A lysine, with its long hydrocarbon stem and positively charged tip, stands out on one β-strand of the target, a T9SS type A sorting domain-containing protein from a Rhodothermaceae bacterium. Around it, strands and loops present a mix of hydrophobic and polar side chains. The binder is a nanobody, and all structures and binding outcomes here are computational estimates, with none measured in the laboratory.

Target sequence: MRGARTSIQRDPAEIPNGFTLSQNYPNPFNPQTKIEFEMKDGGFAKLKVYDVLGREVATLVDEHLAAGKYTATFNAANTLASGTYVYQLEVAGHRLSGKMMLVK

Starting nanobody sequence: EVQLVESGGGLVQPGGSLRLSCAASGFTLSDYDMSWVRQAPGKGLEWVSYIDTYYGLANYADSVKGRFTISRDNSKNTLYLQMNSLRAEDTASYYCARYDFTDITFDVWGQGTLVTVSS

This is the structural model for those sequences.
């Protein structure tokens, strides 16, 4: 149920040791970047993108995921301005954040 | 008590310059990402500039790029915004703010300093 909303790829792997959220790559980016994260246990995962004023600009993941390593792709809409954006993963009571810089 | 206090606003003609200062107390400014945000009369908040803690990397809204420069002086615990080539549309209250990207919010704000660009 993933392909219609965002591009996410699961990398089936050994069970990760924890929940992690990696720095996006490339950074800075224009308009596409990838965000890797790991889940040691399955659960509902939300990965969202916000501007620095706290306004949500995208949802990349909003579904139950199994344990494993994942890569989400963010494509900034043409209407988004250059600037700093925050991506946040919420899963299993954890809240992990990173920042990324859109440079048009 | 955590506090940010802006200063340096005022009336300036188009094409002029101002430097805004933001003095931080109760925390070490270099430990936090910092930003300038402005609000024109009757308008919503507009992000202006952001400086990160790790690389000191600065970025700017497209509307001010090339005219405004964010910087900080860690020995004075002070953030600056150098504003050059000011235009009427830069008229606004300017706020410095401390960013908490874990909660995706500015958690400490100054009172603001008014910049008016008018002939």
């Amino acid at each position: 149920m993933r392909g219609a909303r965002t591009s996410i790829q699961r990398d089936p792997a050994e069970i990760p040791n924890g929940f992690t959220l990696s720095q996006n790559y490339p950074n800075p980016f224009n308009p596409q970047t990838k965000i890797e994260f790991e889940m040691k246990d399955g659960g509902f995962a939300k990965l969202k993108v916000y501007d620095v004023l706290g306004r949500e600009v995208a949802t990349l993941v909003d579904e139950h995921l199994a344990a494993g390593k994942y890569t989400a792709t963010f494509n900034a809409a043409n209407t988004l301005a250059s600037g700093t954006y925050v991506y946040q993963l919420e899963v299993a009571g954890h809240r992990l954040s990173g920042k990324m810089m859109l440079v048009k | 008590e955590v506090q940010l206090v802006e200063s340096g606003g005022g009336l300036v003609q188009p094409g002029g310059s101002l430097r805004l200062s933001c003095a931080a107390s109760g925390f070490t400014l270099s430990d936090y990402d910092m930003s300038w945000v402005r609000q024109a009369p009757g308008k919503g908040l507009e992000w202006v500039s952001y400086i990160d803690t790790y690389y000191g990397l600065a970025n700017y809204a497209d509307s001010v790029k090339g005219r405004f420069t964010i910087s900080r002086d860690n020995s004075k615990n002070t953030l600056y915004l150098q504003m050059n080539s000011l235009r009427a549309e830069d008229t606004a209250s300017y706020y410095c703010a401390r960013y908490d990207f874990t909660d995706i919010t500015f958690d400490v704000w100054g009172q603001g300093t008014l910049v008016t660009v008018s002939s």

Residues are numbered sequentially along each chain, without an antibody numbering scheme. Every mutation is in the binder. Each mutant is compared with the parent sequence, the best design so far, and replaces it only if predicted to be better.

## Mutant 1: position 106

F to Y at position 106, in CDR3, is predicted to make little difference, so the parent sequence stays. The mutation adds a hydroxyl to an aromatic ring, but neither version of the nanobody can be placed reliably on the target, leaving no contacts to compare.

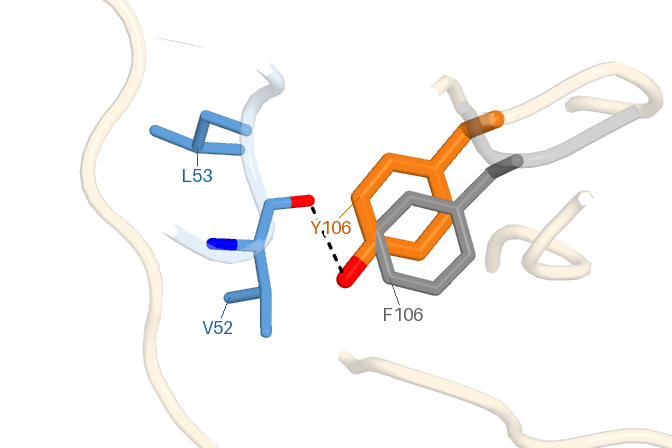
F to Y at position 106 is shown near target V52 and L53, with the old side chain gray, the new one orange and target residues blue. These views use one predicted model apiece and draw its polar contacts as dashes; the discussion ignores those that don't recur across predictions.

## Mutant 2: position 99

Changing Y to F at position 99, also in CDR3, is expected neither to help nor to hurt. This time a hydroxyl is removed, and the binding geometry remains uncertain. The binder keeps Y99.

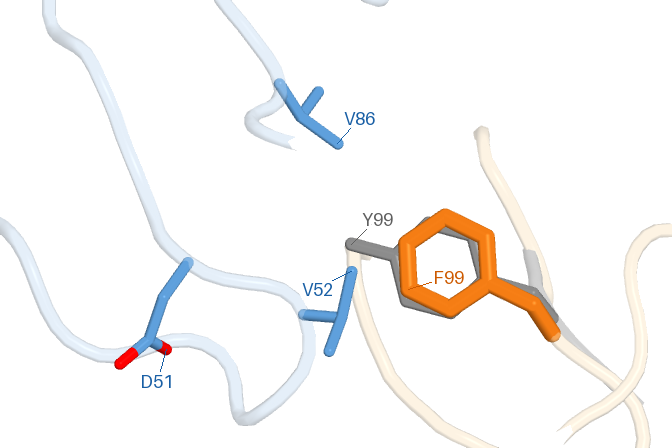
Y to F at position 99 appears with target D51, V52 and V86.

## Mutant 3: position 99

Y to D at position 99 is predicted to destabilize the complex and is discarded. A small charged group may be a poor substitute for a broad aromatic ring, although neither design offers dependable contacts to confirm this.

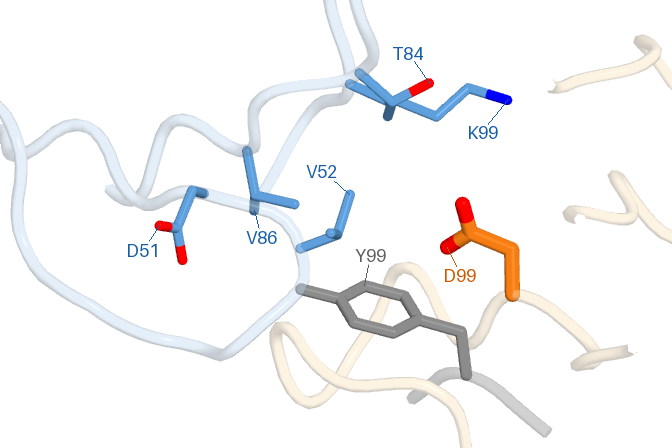
Target D51, V52, T84, V86 and K99 are drawn around Y to D at binder position 99.

## Mutant 4: position 102

T to R at position 102, in CDR3, is predicted to stabilize the complex. The nanobody now takes up a well-defined position, in which its R102 makes a backbone hydrogen bond to Q88 on a target strand.

A backbone bond does not itself require arginine, so the benefit may be indirect. One possibility is that replacing β-branched threonine with a long, flexible side chain lets the loop settle against the strand. This mutant becomes the parent sequence.

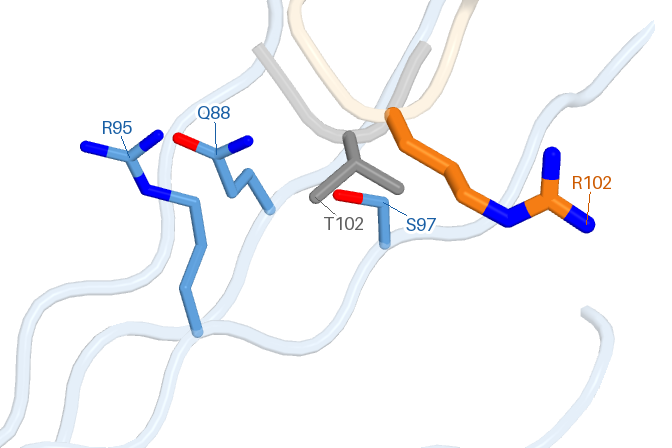
T to R at position 102 is shown beside target Q88, R95 and S97.

## Mutant 5: positions 52, 55 and 99

D to T at position 52 and Y to M at position 55, in CDR2, together with Y to I at position 99, are expected to hurt badly. In the parent sequence, D52 forms a salt bridge with target K99 and rests against target M101. Binder Y55 hydrogen-bonds to target N27, while binder Y99 covers target V52 and V86.

The mutant gives up a charge and two rings, and it no longer docks convincingly. Any of these losses could be responsible, and all three mutations are dropped.

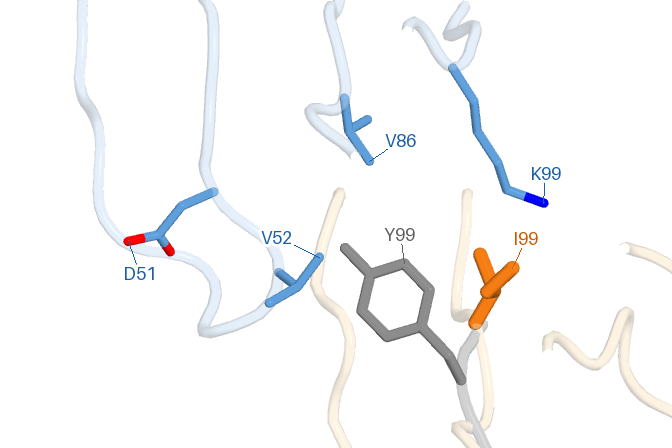
Y to I at binder position 99 appears with target D51, V52, V86 and K99.

## Mutant 6: positions 33, 50, 102 and 104

This mutant combines D to I at position 33, Y to F at position 50, R to G at position 102 and I to T at position 104, and is predicted to destabilize the complex severely. In the parent sequence, D33 of CDR1 pairs its charge with target K99, and Y50 of CDR2 lies against target V52 and T84. In CDR3, R102 supplies its backbone bond and I104 nestles against the target's Y50 and V86.

With all three loops altered, the placement becomes unreliable. A missing salt bridge, a floppier backbone and reduced hydrophobic surface are all plausible causes. The parent sequence stands.

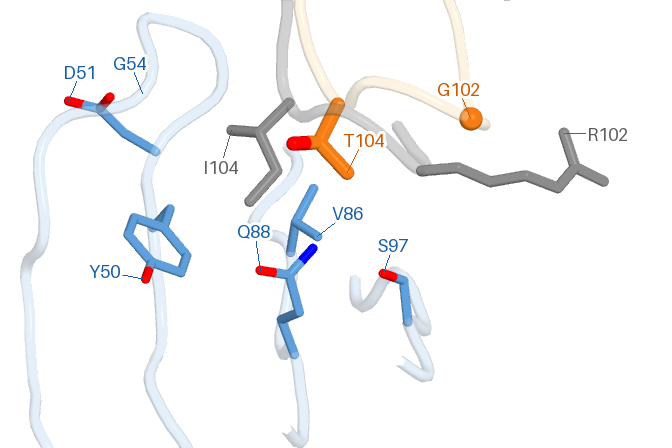
I to T at position 104 and R to G at position 102 are overlaid on the parent's pose, near target Y50, V86, Q88 and S97.

## Mutant 7: position 99

Y to V at position 99 is expected to hurt and is not kept. The tyrosine reaches target V52 and V86, whereas the valine mutant has no clear binding mode. Valine is hydrophobic but short, which suggests that this position also needs the reach or flat shape of a ring.

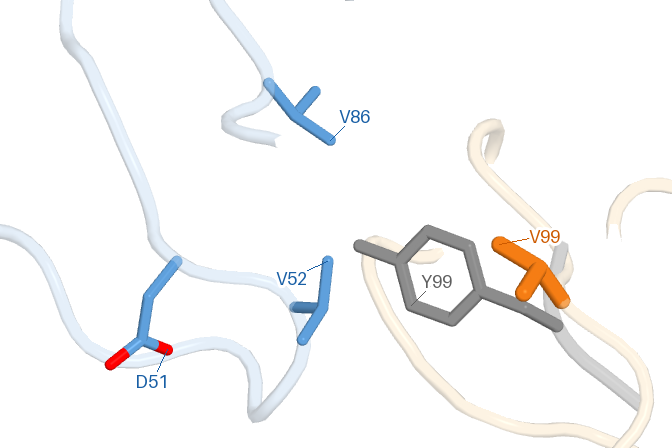
Y to V at position 99 is drawn with target D51, V52 and V86.

## Mutant 8: positions 33, 103, 104 and 106

Strong destabilization is predicted for D to E at position 33, D to Q at position 103, I to R at position 104 and F to N at position 106 together. In the parent sequence, D33 and D103 form salt bridges with target K99 and R95, respectively. Binder I104 meets target Y50 and V86, and binder F106 meets target V52 and L53.

The mutant loses its defined placement and is discarded. Neutralizing an acid and presenting polar groups to a hydrophobic patch could both be costly, but their effects cannot be separated.

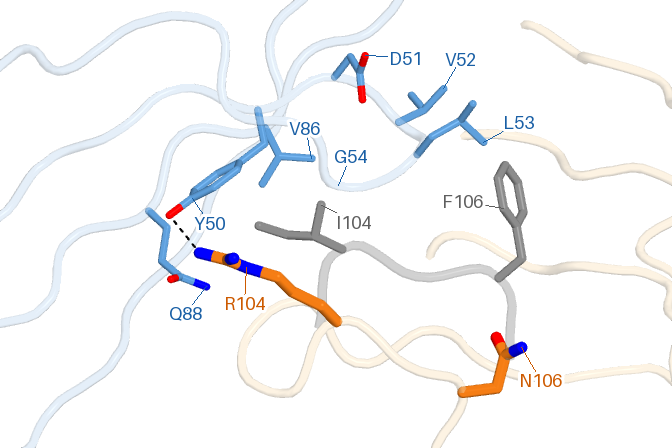
I to R at position 104 and F to N at position 106 appear with target Y50, V52, L53 and V86.

## Mutant 9: positions 50, 52 and 55

Within CDR2, Y to S at position 50, D to K at position 52 and Y to L at position 55 are expected to hurt greatly. They remove the ring lying against target V52 and T84, reverse a charge paired with target K99, and take away the tyrosine bonded to target N27. Repulsion between the lysines may contribute, though the modelled arrangement is too uncertain to tell. None is carried forward.

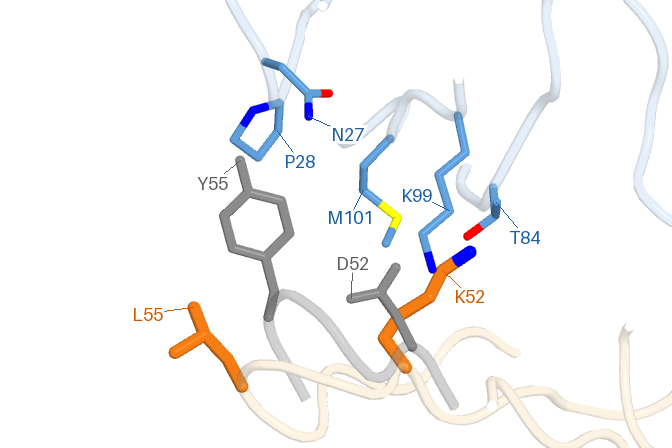
D to K at position 52 and Y to L at position 55 are superimposed on the parent's pose, beside target N27, P28, T84, K99 and M101.

## Mutant 10: position 102

R to K at position 102 leaves predicted stability about the same. The backbone hydrogen bond shifts from target Q88 to S97, and binder Y55 loses contact with target N27. Either long, positive side chain seems acceptable, as fits a contact made through the backbone. The parent sequence retains R102.

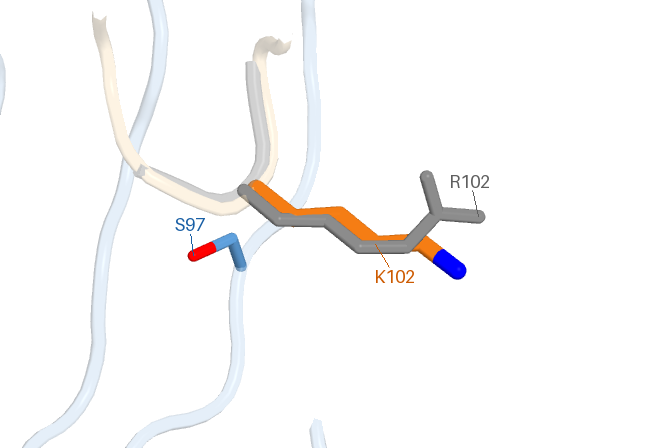
R to K at position 102 is shown next to target S97.

## Mutant 11: positions 52 and 99

D to G at position 52, paired with Y to F at position 99, is expected to help. Binder F99 covers target V52 and V86 as the tyrosine did. Binder G52 gives up the salt bridge to target K99 and the contact with M101, and only grazes target T84.

Nearby contacts rearrange. Binder D33 and T53 gain hydrogen bonds to target T84 and K99, respectively, and binder Y54 meets target P28, while binder Y55 and N59 release target N27 and G83. Glycine may let CDR2 resettle, or phenylalanine may better suit the valines now that the nanobody is docked. Both mutations enter the parent sequence, with neither's share established.

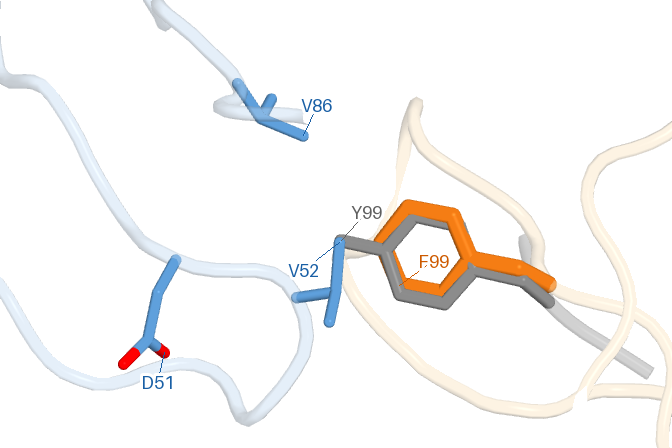
Target D51, V52 and V86 accompany Y to F at position 99.

## Mutant 12: position 106

In this background, F to Y at position 106 is predicted to stabilize the complex. The phenylalanine by now only brushes target V52, whereas tyrosine hydrogen-bonds to that residue's backbone. This apparently outweighs the loss of the bond between binder D33 and target T84, and Y106 is kept.

The same mutation is neutral in the starting nanobody. A hydroxyl probably pays off only once the rest of the interface holds it near a partner.

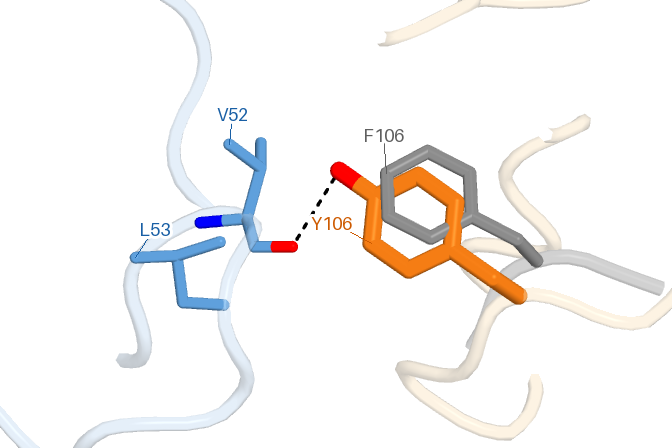
F to Y at position 106 is drawn beside target V52 and L53.

## Mutant 13: positions 52, 53, 54 and 57

Together, G to D at position 52, T to S at position 53, Y to D at position 54 and L to M at position 57 are expected to help. Binder G52 has no consistent partner, while the restored D52 leans on target M101. Binder S53 preserves the hydrogen bond to target K99, and D54 trades the tyrosine's contacts with target P28 and M101 for a salt bridge to that lysine. Where binder L57 meets target G83, M57 reaches target M101 and V103.

Binder D33 also gains contact along target K99. Better charge pairing and new hydrophobic contact may both contribute, and all four mutations pass into the parent sequence.

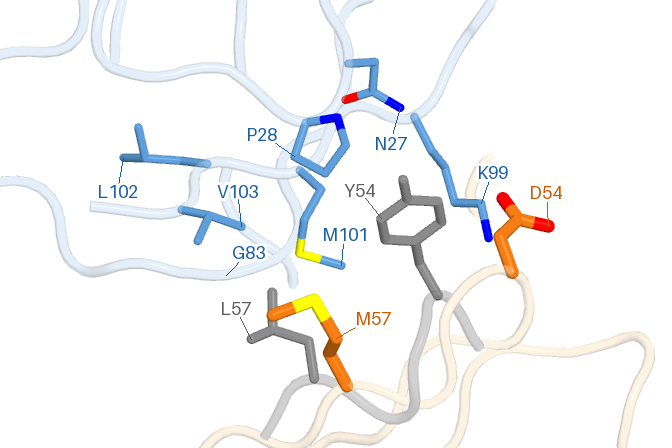
L to M at position 57 and Y to D at position 54 appear with target P28, G83, K99, M101 and V103.

## Mutant 14: positions 57 and 99

Two reversions, M to L at position 57 and F to Y at position 99, are predicted to destabilize the complex sharply. Binder L57 still meets target M101 but misses V103, while binder Y99 keeps the contacts with target V52 and V86. These modest differences do not explain so large a penalty or reveal which mutation causes it. The binder keeps M57 and F99.

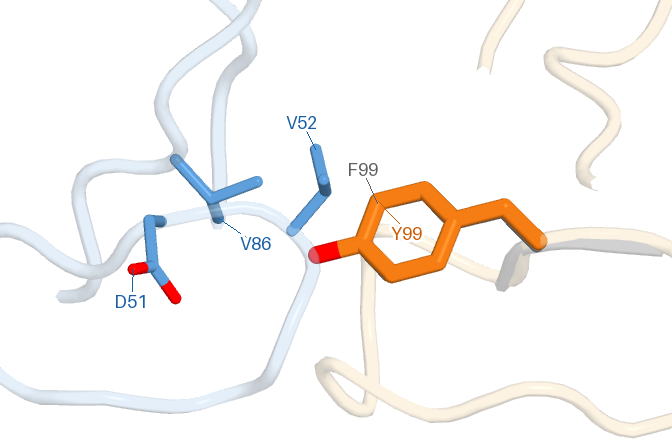
F to Y at position 99 is shown with target D51, V52 and V86.

## Mutant 15: positions 56, 58 and 103

G to N at position 56, A to P at position 58 and D to E at position 103 are jointly predicted to stabilize the complex. Neither CDR2 position contacts the target consistently, before or after, and binder E103 maintains the salt bridge with target R95.

The contacts therefore leave the gain unexplained. Glutamate's extra length might improve the bridge's geometry, or proline might stiffen CDR2. This mutant becomes the parent sequence.

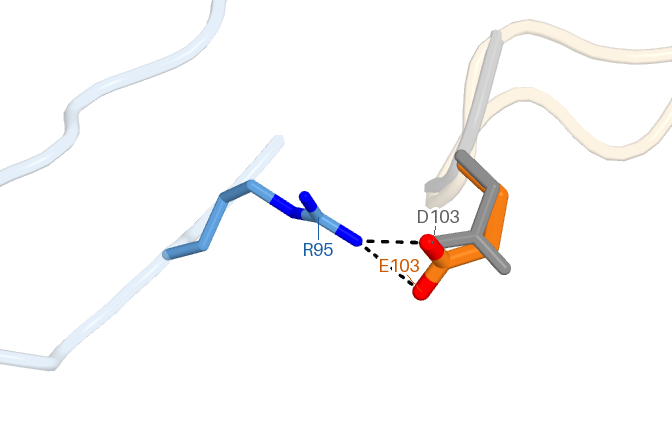
D to E at position 103 is drawn alongside target R95.

## Mutant 16: position 106

Y to I at position 106 is expected to hurt substantially. Isoleucine cannot make the side-chain hydrogen bond to the backbone of target V52, and it only skims target L53.

The effects spread. Binder framework residues V37 and W47 gain contacts with target L53 and V52, and binder D52 switches from target M101 to a salt bridge with K99. Meanwhile, binder S53 and Y55 lose target K99 and P28. The tyrosine may thus help orient the whole nanobody, and it is retained.

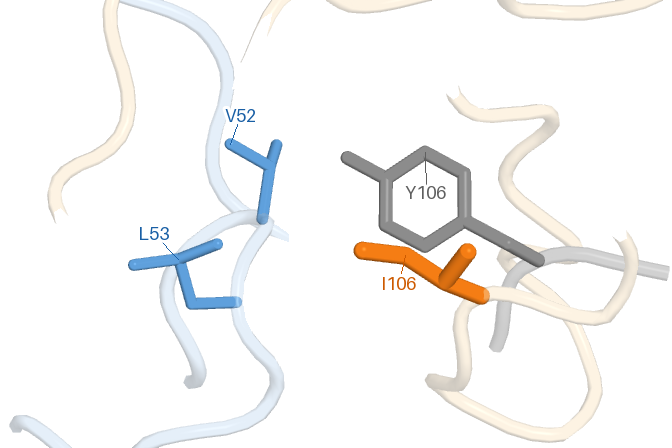
Y to I at position 106 appears beside target V52 and L53.

## Mutant 17: position 33

D to L at position 33 is predicted to destabilize the complex. Leucine sits against target V52 and T84 but forfeits the salt bridge to target K99. Binder D52 takes up a bridge to that lysine in place of its contact with target M101, and binder Y50 bonds to the backbone of target T84. However, binder Y55 and F101 part from target P28 and G98.

The new contacts apparently fail to repay these losses, so D33 stays.

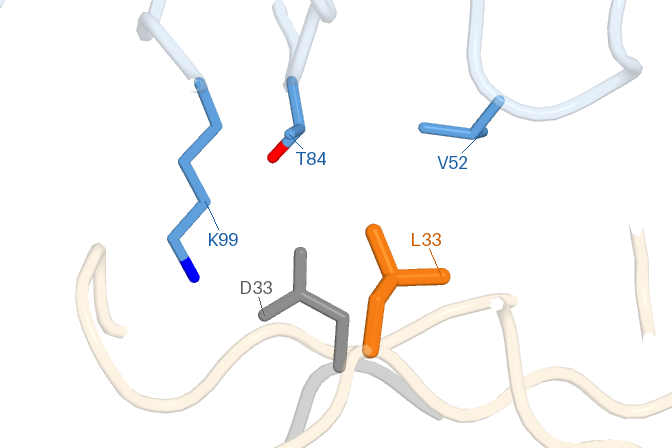
D to L at position 33 is shown among target V52, T84 and K99.

## Mutant 18: position 99

A large loss of stability is predicted for F to H at position 99, which is rejected. Phenylalanine fits against target V52 and V86, while the smaller, more polar histidine hardly reaches them. Aromatic character alone seems insufficient, with size and hydrophobicity probably mattering too.

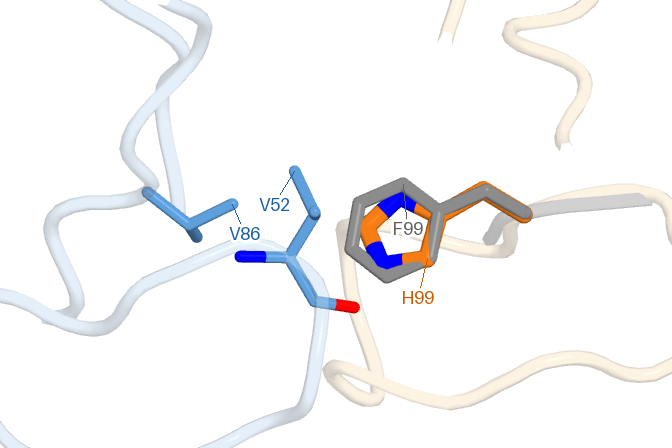
F to H at position 99 is drawn with target V52 and V86.

## The resulting design

The best design overall is mutant 15, which has a confidently modelled interface and is predicted to form a far more stable complex than the starting nanobody. It differs from the start by S53, D54, N56, M57 and P58 in CDR2, and F99, R102, E103 and Y106 in CDR3.

Final nanobody sequence: EVQLVESGGGLVQPGGSLRLSCAASGFTLSDYDMSWVRQAPGKGLEWVSYIDSDYNMPNYADSVKGRFTISRDNSKNTLYLQMNSLRAEDTASYYCARFDFREITYDVWGQGTLVTVSS

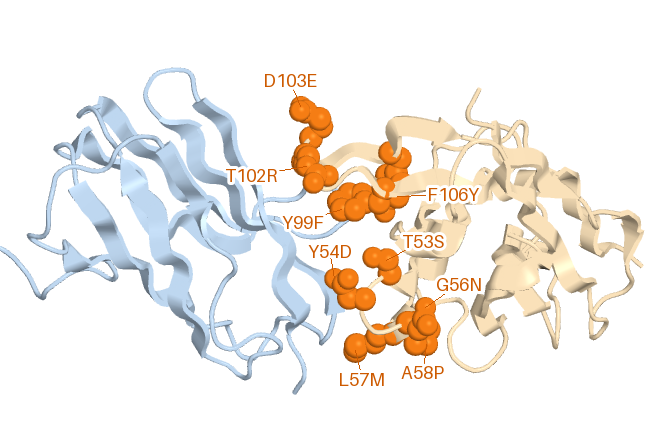
The whole final complex shows the target in pale blue and the binder in pale orange, with side chains that differ from the start as orange spheres.

## What this target wants

Around target K99, the predictions favor acidic and hydrogen-bonding partners, supplied by binder D33, D54 and S53, with binder F101 lying along that strand. Of these, only D33 is supported by a single mutation. Another acid, binder E103, pairs with target R95. Nearby, binder D52, Y55 and M57 cover target M101, although their individual contributions remain unresolved.

Against the target's hydrophobic patch of Y50, V52, L53 and V86, the predictions favor bulky, largely nonpolar side chains: a phenyl ring at binder position 99, accompanied by binder I104, Y50 and W47. They also favor hydrogen bonds involving the backbone. Tyrosine at binder position 106 reaches the main chain of target V52, while position 102 does well with arginine or lysine and bonds through its backbone to target Q88 and S97.

The changes to avoid, according to these predictions, are small or polar replacements at binder position 99, an aliphatic residue in place of Y106 or D33, and combinations that strip away charge pairs and hydrophobic contacts at once.